The target is the phage XkdN-like protein from Clostridia.

Target sequence: MAKIIDITDKLNFEQKPQIKIKDTVLTVNDEAVALLEILPKLNGNVTPETISDMCNILFDESEMQKLKKLKLNFEDFTTLVQSAVELVAGGEEPGETATLATT

Starting antibody Fv, numbered sequentially along each chain: VH: QVQLVQSGAEVKKPGSSVKVSCKASGGSISDLIIGWVRQAPGQGLEWVGSVNPSKGTTNYARKFQGRVTITADKSSNIAYMELTSLRFEDTAVYYCARLNFYYDPESYWPNFRGMDVWGQGTTVTVSS VL: QSALTQPPSASGSPGQSVTISCTGTYNNVLRLNYISWYQQHAGKVPKLMIFEVSKRPSGVPDRFSGSKSGNTASLTVSGLQAEDEADYYCSSALAALRRVVFGGGTKLTVL

Folding the sequences together gives this model.
Amino acid sequence: MAKIIDITDKLNFEQKPQIKIKDTVLTVNDEAVALLEILPKLNGNVTPETISDMCNILFDESEMQKLKKLKLNFEDFTTLVQSAVELVAGGEEPGETATLATT
Amino acid sequence: QVQLVQSGAEVKKPGSSVKVSCKASGGSISDLIIGWVRQAPGQGLEWVGSVNPSKGTTNYARKFQGRVTITADKSSNIAYMELTSLRFEDTAVYYCARLNFYYDPESYWPNFRGMDVWGQGTTVTVSS
Amino acid sequence: QSALTQPPSASGSPGQSVTISCTGTYNNVLRLNYISWYQQHAGKVPKLMIFEVSKRPSGVPDRFSGSKSGNTASLTVSGLQAEDEADYYCSSALAALRRVVFGGGTKLTVL
Repeated sequence: MAKIIDITDKLNFEQKPQIKIKDTVLTVNDEAVALLEILPKLNGNVTPETISDMCNILFDESEMQKLKKLKLNFEDFTTLVQSAVELVAGGEEPGETATLATT
Repeated sequence: QVQLVQSGAEVKKPGSSVKVSCKASGGSISDLIIGWVRQAPGQGLEWVGSVNPSKGTTNYARKFQGRVTITADKSSNIAYMELTSLRFEDTAVYYCARLNFYYDPESYWPNFRGMDVWGQGTTVTVSS
Repeated sequence: QSALTQPPSASGSPGQSVTISCTGTYNNVLRLNYISWYQQHAGKVPKLMIFEVSKRPSGVPDRFSGSKSGNTASLTVSGLQAEDEADYYCSSALAALRRVVFGGGTKLTVL
């Protein structure tokens, strides 16, 4: 039988980062696997396809439904995805909530 | 060439407010993103927040959220930083600076080219 | 706490090279291409010396160079001169969130 090592006390399990847009709160996937998939996409030009791919990594199905209801134009959608990437890859603290100001 | 000129030194009591101005010349403030950085005596540089005057959007460091308001008046070409509920540890030199963020249309991603234009600083002293 | 860690001090003799490190403390991988370095003499405003990791603004001598490797950015000052004695700050940014973060600073002493 394999040995079980409990490392719960060595882990933080912080609340996931969130983006608030008016009344909508989107929870961002900050898992290490997601970050490792996103970083190579940032080494070259960031294209509409790259942005779509990162969006699908950063937001699960339930968050995607909330996002679709916002009916963002392309510029605002790109800003949302950039903000989510920045929270995961460069946020000040784990579990940070950023409020995305609308124009 | 863009220049940033700040208001003069201020002495304030704890619990009061201060509003520091940052006037742009040589260009329109609507073409700039203005950041605010402070430095307590003998300490390092500390980010306060920023404003994009053309979009009217702001970002505040978490430490200052709820106490700071950063604005811009496009008609006077002046950015402002107001800090409320002042404490002794708010004693610092407050700088405004241009944040050189530019949008790279080939990458669809803004880039950062540093804070290349700085105001001369405004000393704010909080004492009883 | 700062997301960027610098040694509190560094020193070198005239003509030598000194390298100042700037290491990300929390997942700063996105910020690594947005590293800037600032020089600040006592009582003076900060001056941009390096942006985008390794690029120099006009008027900055080429003896100031920047690089990165892994999670660490470096500022190298070669041909050290007395006027290089100053505080040096690394900085990074979040472009969409319009946030900047500074390292704690390094006091460079010229012996």

All structures and binding outcomes here are computed predictions, not measurements.

## Mutant 1

With serine in place of VL Leu97 and threonine in place of VL Arg99, is the mutant at least as good as its parent, the starting design?

Result: Yes, predicted binding about matches, and the parent stays. Leu97 rests against target Ser83, Glu86 and Leu87, whereas serine only grazes Glu86. Threonine gives up the salt bridge to target Glu96, and the pose shifts. The contacts do not explain why these losses cost so little.

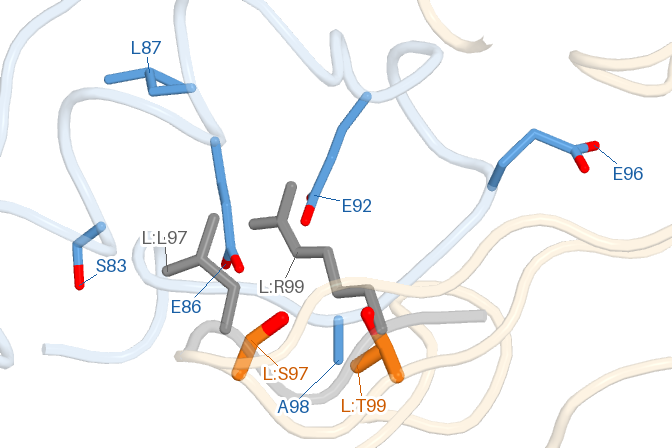
VL Ser97 and Thr99 near target Glu86, Leu87 and Glu96, with old side chains gray, new ones orange and target residues blue. Here and below, any dashes link polar atoms that lie close in one sampled model; the text counts only contacts that most of the models share.

## Mutant 2

Do arginine in place of VH Pro110 and tyrosine in place of VH Phe112 give the target a stronger partner?

Result: Yes, a far stronger predicted partner, which becomes the parent. Proline simply lies against target Gln82; arginine makes a backbone hydrogen bond there and also touches and hydrogen-bonds to target Thr79. VH Tyr103 gains a hydrogen bond to target Glu75. Neither residue at 112 makes steady contact, so arginine seems the likelier contributor, but its effect is not isolated.

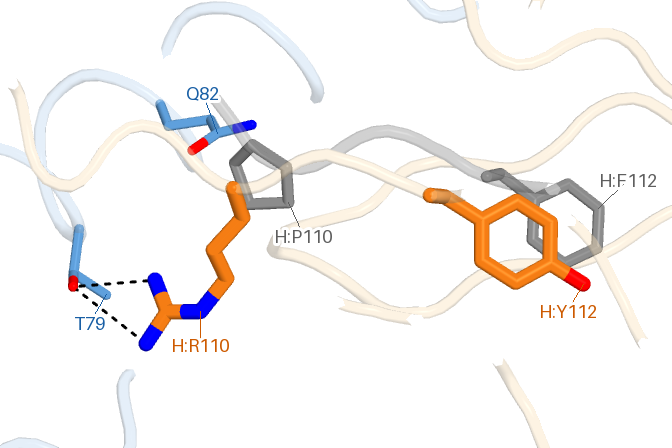
VH Arg110 and Tyr112, with target Thr79 and Gln82.

## Mutant 3

Does asparagine in place of VH Trp109 improve binding?

Result: No, a large regression is predicted. The tryptophan, in CDR-H3, lies among target Leu42, Val46, Ile51, Met54, Val81, Gln82 and Val85. Small, polar asparagine probably cannot fill this mostly hydrophobic patch, although the mutant cannot be placed reliably.

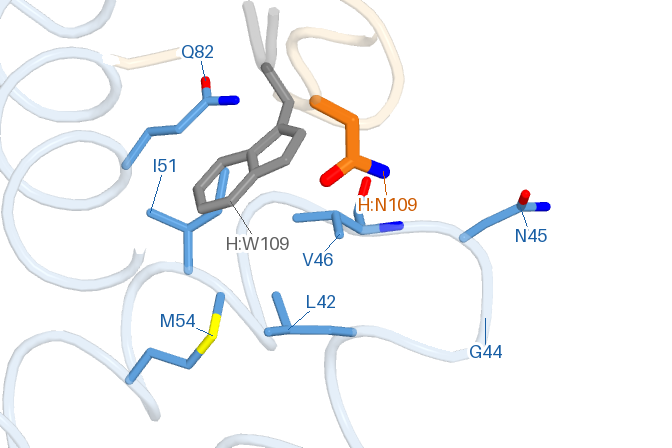
VH Asn109 overlaid on the parent's pose, near target Leu42, Val46, Ile51 and Met54.

## Mutant 4

With isoleucine in place of VL Arg99, does the mutant reach the parent's standard?

Result: No, it is predicted to fall far short. Isoleucine has no charge to pair with target Glu96, and no trustworthy pose emerges. The missing salt bridge may matter, though mutant 1 tolerates its loss in a different background.

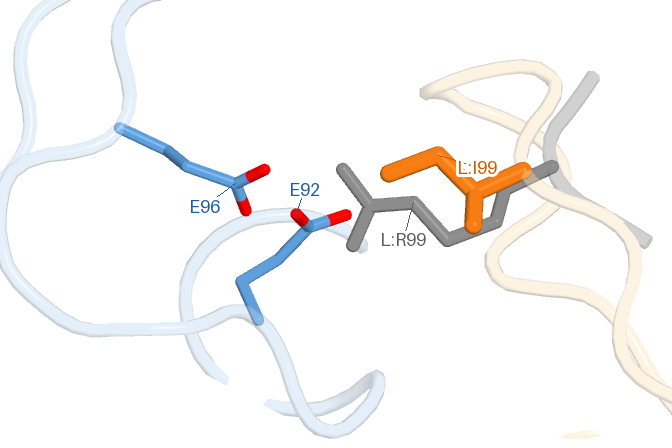
VL Ile99 overlaid on the parent's pose, near target Glu92 and Glu96.

## Mutant 5

Does valine in place of VL Ala95 make a stronger partner?

Result: Yes, a stronger one in the prediction, and it becomes the parent. Both residues make a backbone hydrogen bond to target Glu86. The gains lie elsewhere: VL Arg31 meets target Leu35 and Ala89, and VL Ala96 meets target Ser83. Branched valine may help seat the light-chain loops.

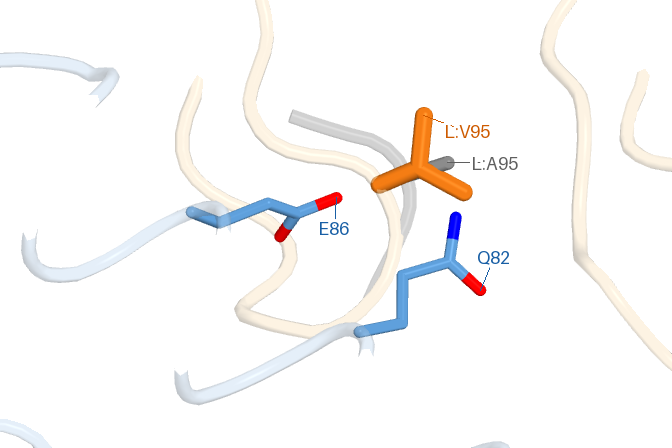
VL Val95, with target Gln82 and Glu86.

## Mutant 6

Is arginine in place of VL Ala96 an improvement?

Result: No; modelled binding is about the same, so alanine stays. Arginine keeps alanine's contacts and adds hydrogen bonds to target Thr79 and Gln82. However, VH Arg110 loses its own bond to Thr79 and VL Leu97 leaves target Ser83, so gains and losses may cancel.

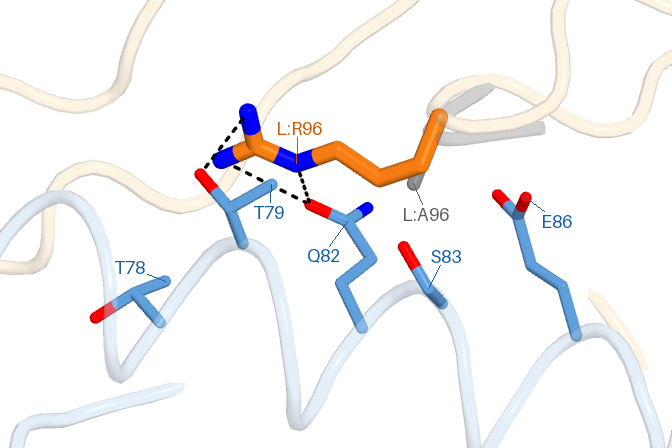
VL Arg96, with target Thr79, Gln82, Ser83 and Glu86.

## Mutant 7

With glutamate in place of VH Trp109 and valine in place of VL Leu32, does the mutant at least equal the parent?

Result: No, predicted binding falls far below it, with no dependable pose. Glutamate would bring a charge to the hydrophobic patch, while shorter valine might lose leucine's contacts with target Glu86 and Ala89. Either substitution could contribute.

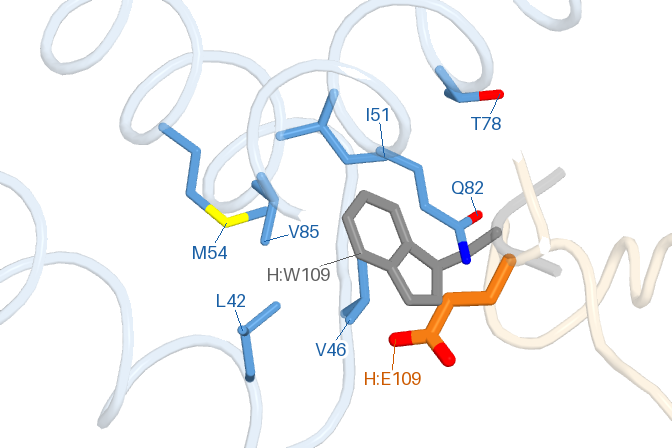
VH Glu109, with target Leu42, Val46, Ile51 and Met54.

## Mutant 8

Does the target gain a stronger partner from tyrosine in place of VL Arg99?

Result: No, a far weaker one is predicted. Tyrosine trades the salt bridge to target Glu96 for contact with target Pro94. The pose moves, separating VL Arg31 from target Leu35 and VL Leu32 from target Ala89. A bulky neutral residue seems ill suited to this acidic loop.

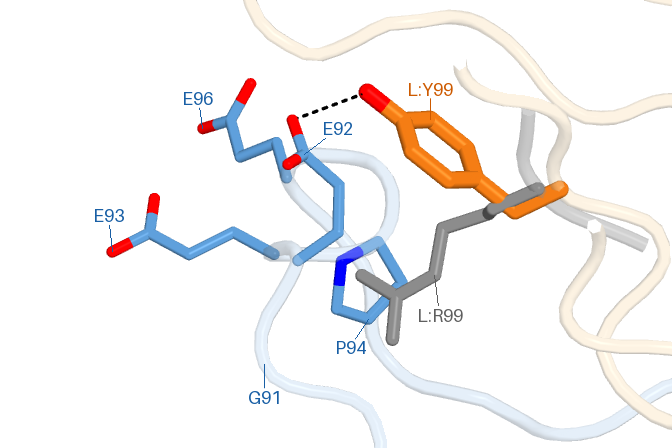
VL Tyr99, with target Glu92, Glu93, Pro94 and Glu96.

## Mutant 9

Do tryptophan in place of VH Ser107 and leucine in place of VL Ala96 improve binding?

Result: No, computed binding regresses sharply. Tryptophan reaches target Pro48 and Phe74 but loses serine's hydrogen bond to the target Val46 backbone and its contact with Thr47. Leucine spreads over polar target Thr79, Gln82, Ser83 and Glu86, while VL Leu97 leaves Ser83. Hydrophobic bulk may be unwelcome at either position.

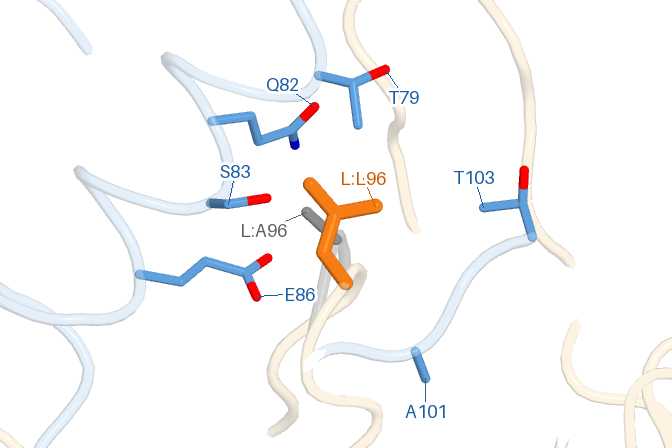
VL Leu96, with target Thr79, Gln82, Ser83 and Glu86.

## Mutant 10

Does serine in place of VL Leu97, on its own, clear the bar set by the parent?

Result: No, it falls short in the prediction. Serine hydrogen-bonds to target Glu86 but loses leucine's packing along Ser83, Glu86 and Leu87. The pose shifts, and VL Arg31 and Leu32 leave target Ala89. In this parent, the packing appears worth more than the added bond.

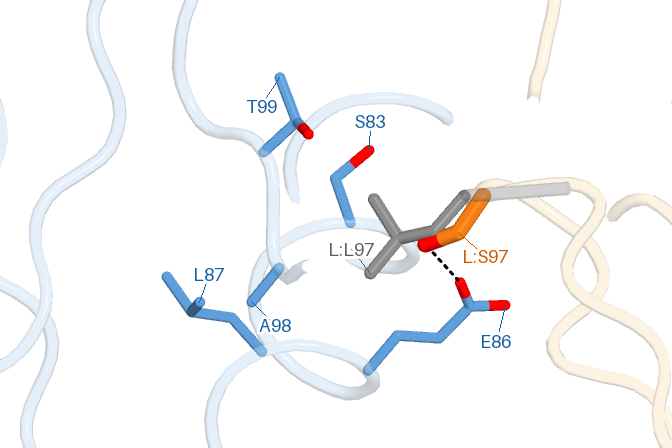
VL Ser97, with target Ser83, Glu86 and Leu87.

## Mutant 11

Do tyrosine in place of VH Trp109 and glutamate in place of VL Arg31 yield a stronger partner?

Result: No, a much weaker one is expected, and its pose is uncertain. Tyrosine offers less hydrophobic surface than tryptophan, and glutamate may poorly replace arginine's long chain against target Leu35, Leu39 and Ala89. The two effects cannot be separated.

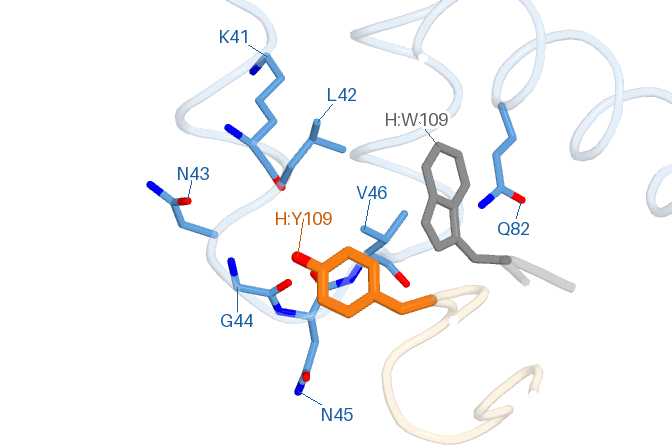
VH Tyr109 overlaid on the parent's pose, near target Leu42, Val46 and Gln82.

## Mutant 12

Is binding improved by glutamine in place of VL Asn33 and methionine in place of VL Leu97?

Result: No, a regression is predicted. Glutamine hydrogen-bonds to the backbone of target Leu42, a residue asparagine only brushes, but methionine loses target Ser83. As the pose shifts, VL Leu30 gains contacts while VL Arg31 loses target Leu35, Leu39 and Ala89. The losses apparently outweigh the gains.

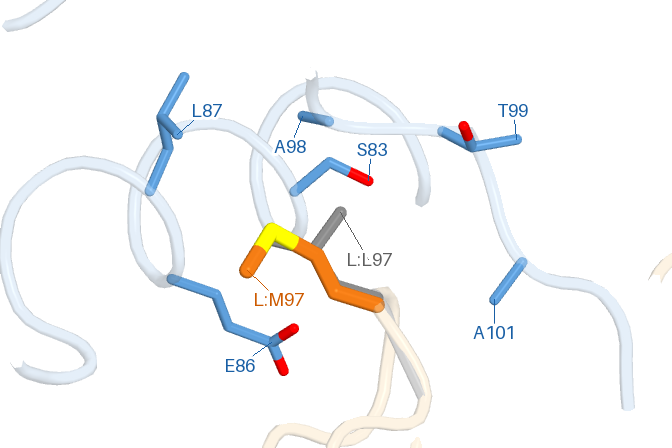
VL Met97, with target Ser83, Glu86 and Leu87.

## Mutant 13

With aspartate in place of VH Ser107, is the mutant at least as good as the parent?

Result: No, its modelled binding is weaker. Aspartate keeps the hydrogen bond to the target Val46 backbone but loses Thr47 and Thr78. VH Tyr108 moves from target Glu75 and Thr78 toward Val46, Thr47 and Pro48, and VH Arg110 loses its bond to target Thr79. This suggests CDR-H3 sits less favorably.

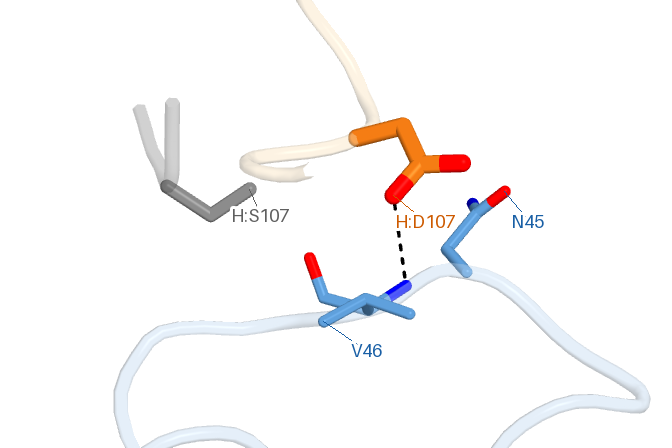
VH Asp107 near target Asn45 and Val46, with the parent overlaid on the mutant's pose.

## Mutant 14

Does isoleucine in place of VH Ser107 give the target a stronger partner?

Result: No, a weaker one is predicted. Isoleucine retains the backbone hydrogen bond to target Thr78 and touches target Val46 and Pro48, but loses the Val46 hydrogen bond and the Thr47 contact. Nonpolar contact seems a poor exchange for serine's small hydroxyl.

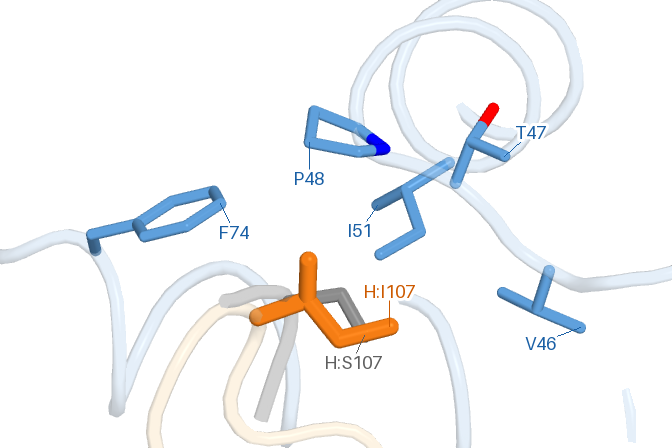
VH Ile107, with target Val46, Thr47 and Pro48.

## What the predictions favor

The best design is mutant 5, carrying VH Arg110, VH Tyr112 and VL Val95. It is predicted to bind far better than the start, with moderate confidence in its interface.

Final sequence: VH: QVQLVQSGAEVKKPGSSVKVSCKASGGSISDLIIGWVRQAPGQGLEWVGSVNPSKGTTNYARKFQGRVTITADKSSNIAYMELTSLRFEDTAVYYCARLNFYYDPESYWRNYRGMDVWGQGTTVTVSS VL: QSALTQPPSASGSPGQSVTISCTGTYNNVLRLNYISWYQQHAGKVPKLMIFEVSKRPSGVPDRFSGSKSGNTASLTVSGLQAEDEADYYCSSALVALRRVVFGGGTKLTVL

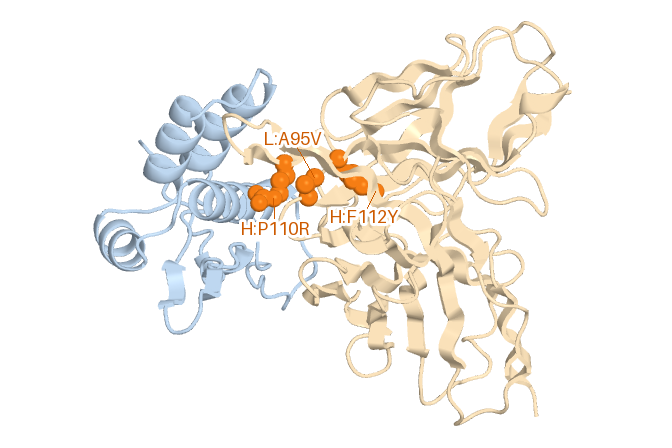
The final complex, with the target pale blue, the binder pale orange and the substituted side chains as orange spheres.

In CDR-H3, the predictions favor tryptophan at VH 109 against target Leu42, Val46, Ile51 and Met54, and small, polar serine at VH 107 between target Val46 and Thr78. They also favor arginine at VH 110, reaching target Thr79, though it is tested only alongside VH Tyr112.

In CDR-L3, they favor backbone hydrogen bonds from VL 95–97 to target Glu86, with valine at 95 and leucine at 97; alanine suffices at 96. Arginine suits VL 99, opposite target Glu96, although threonine is tolerated in one double mutant.

They disfavor smaller or more polar residues at VH 109, bulk or negative charge at VH 107, and isoleucine or tyrosine at VL 99. Added contacts bring no predicted benefit when VL Arg31 also loses its hold on the target.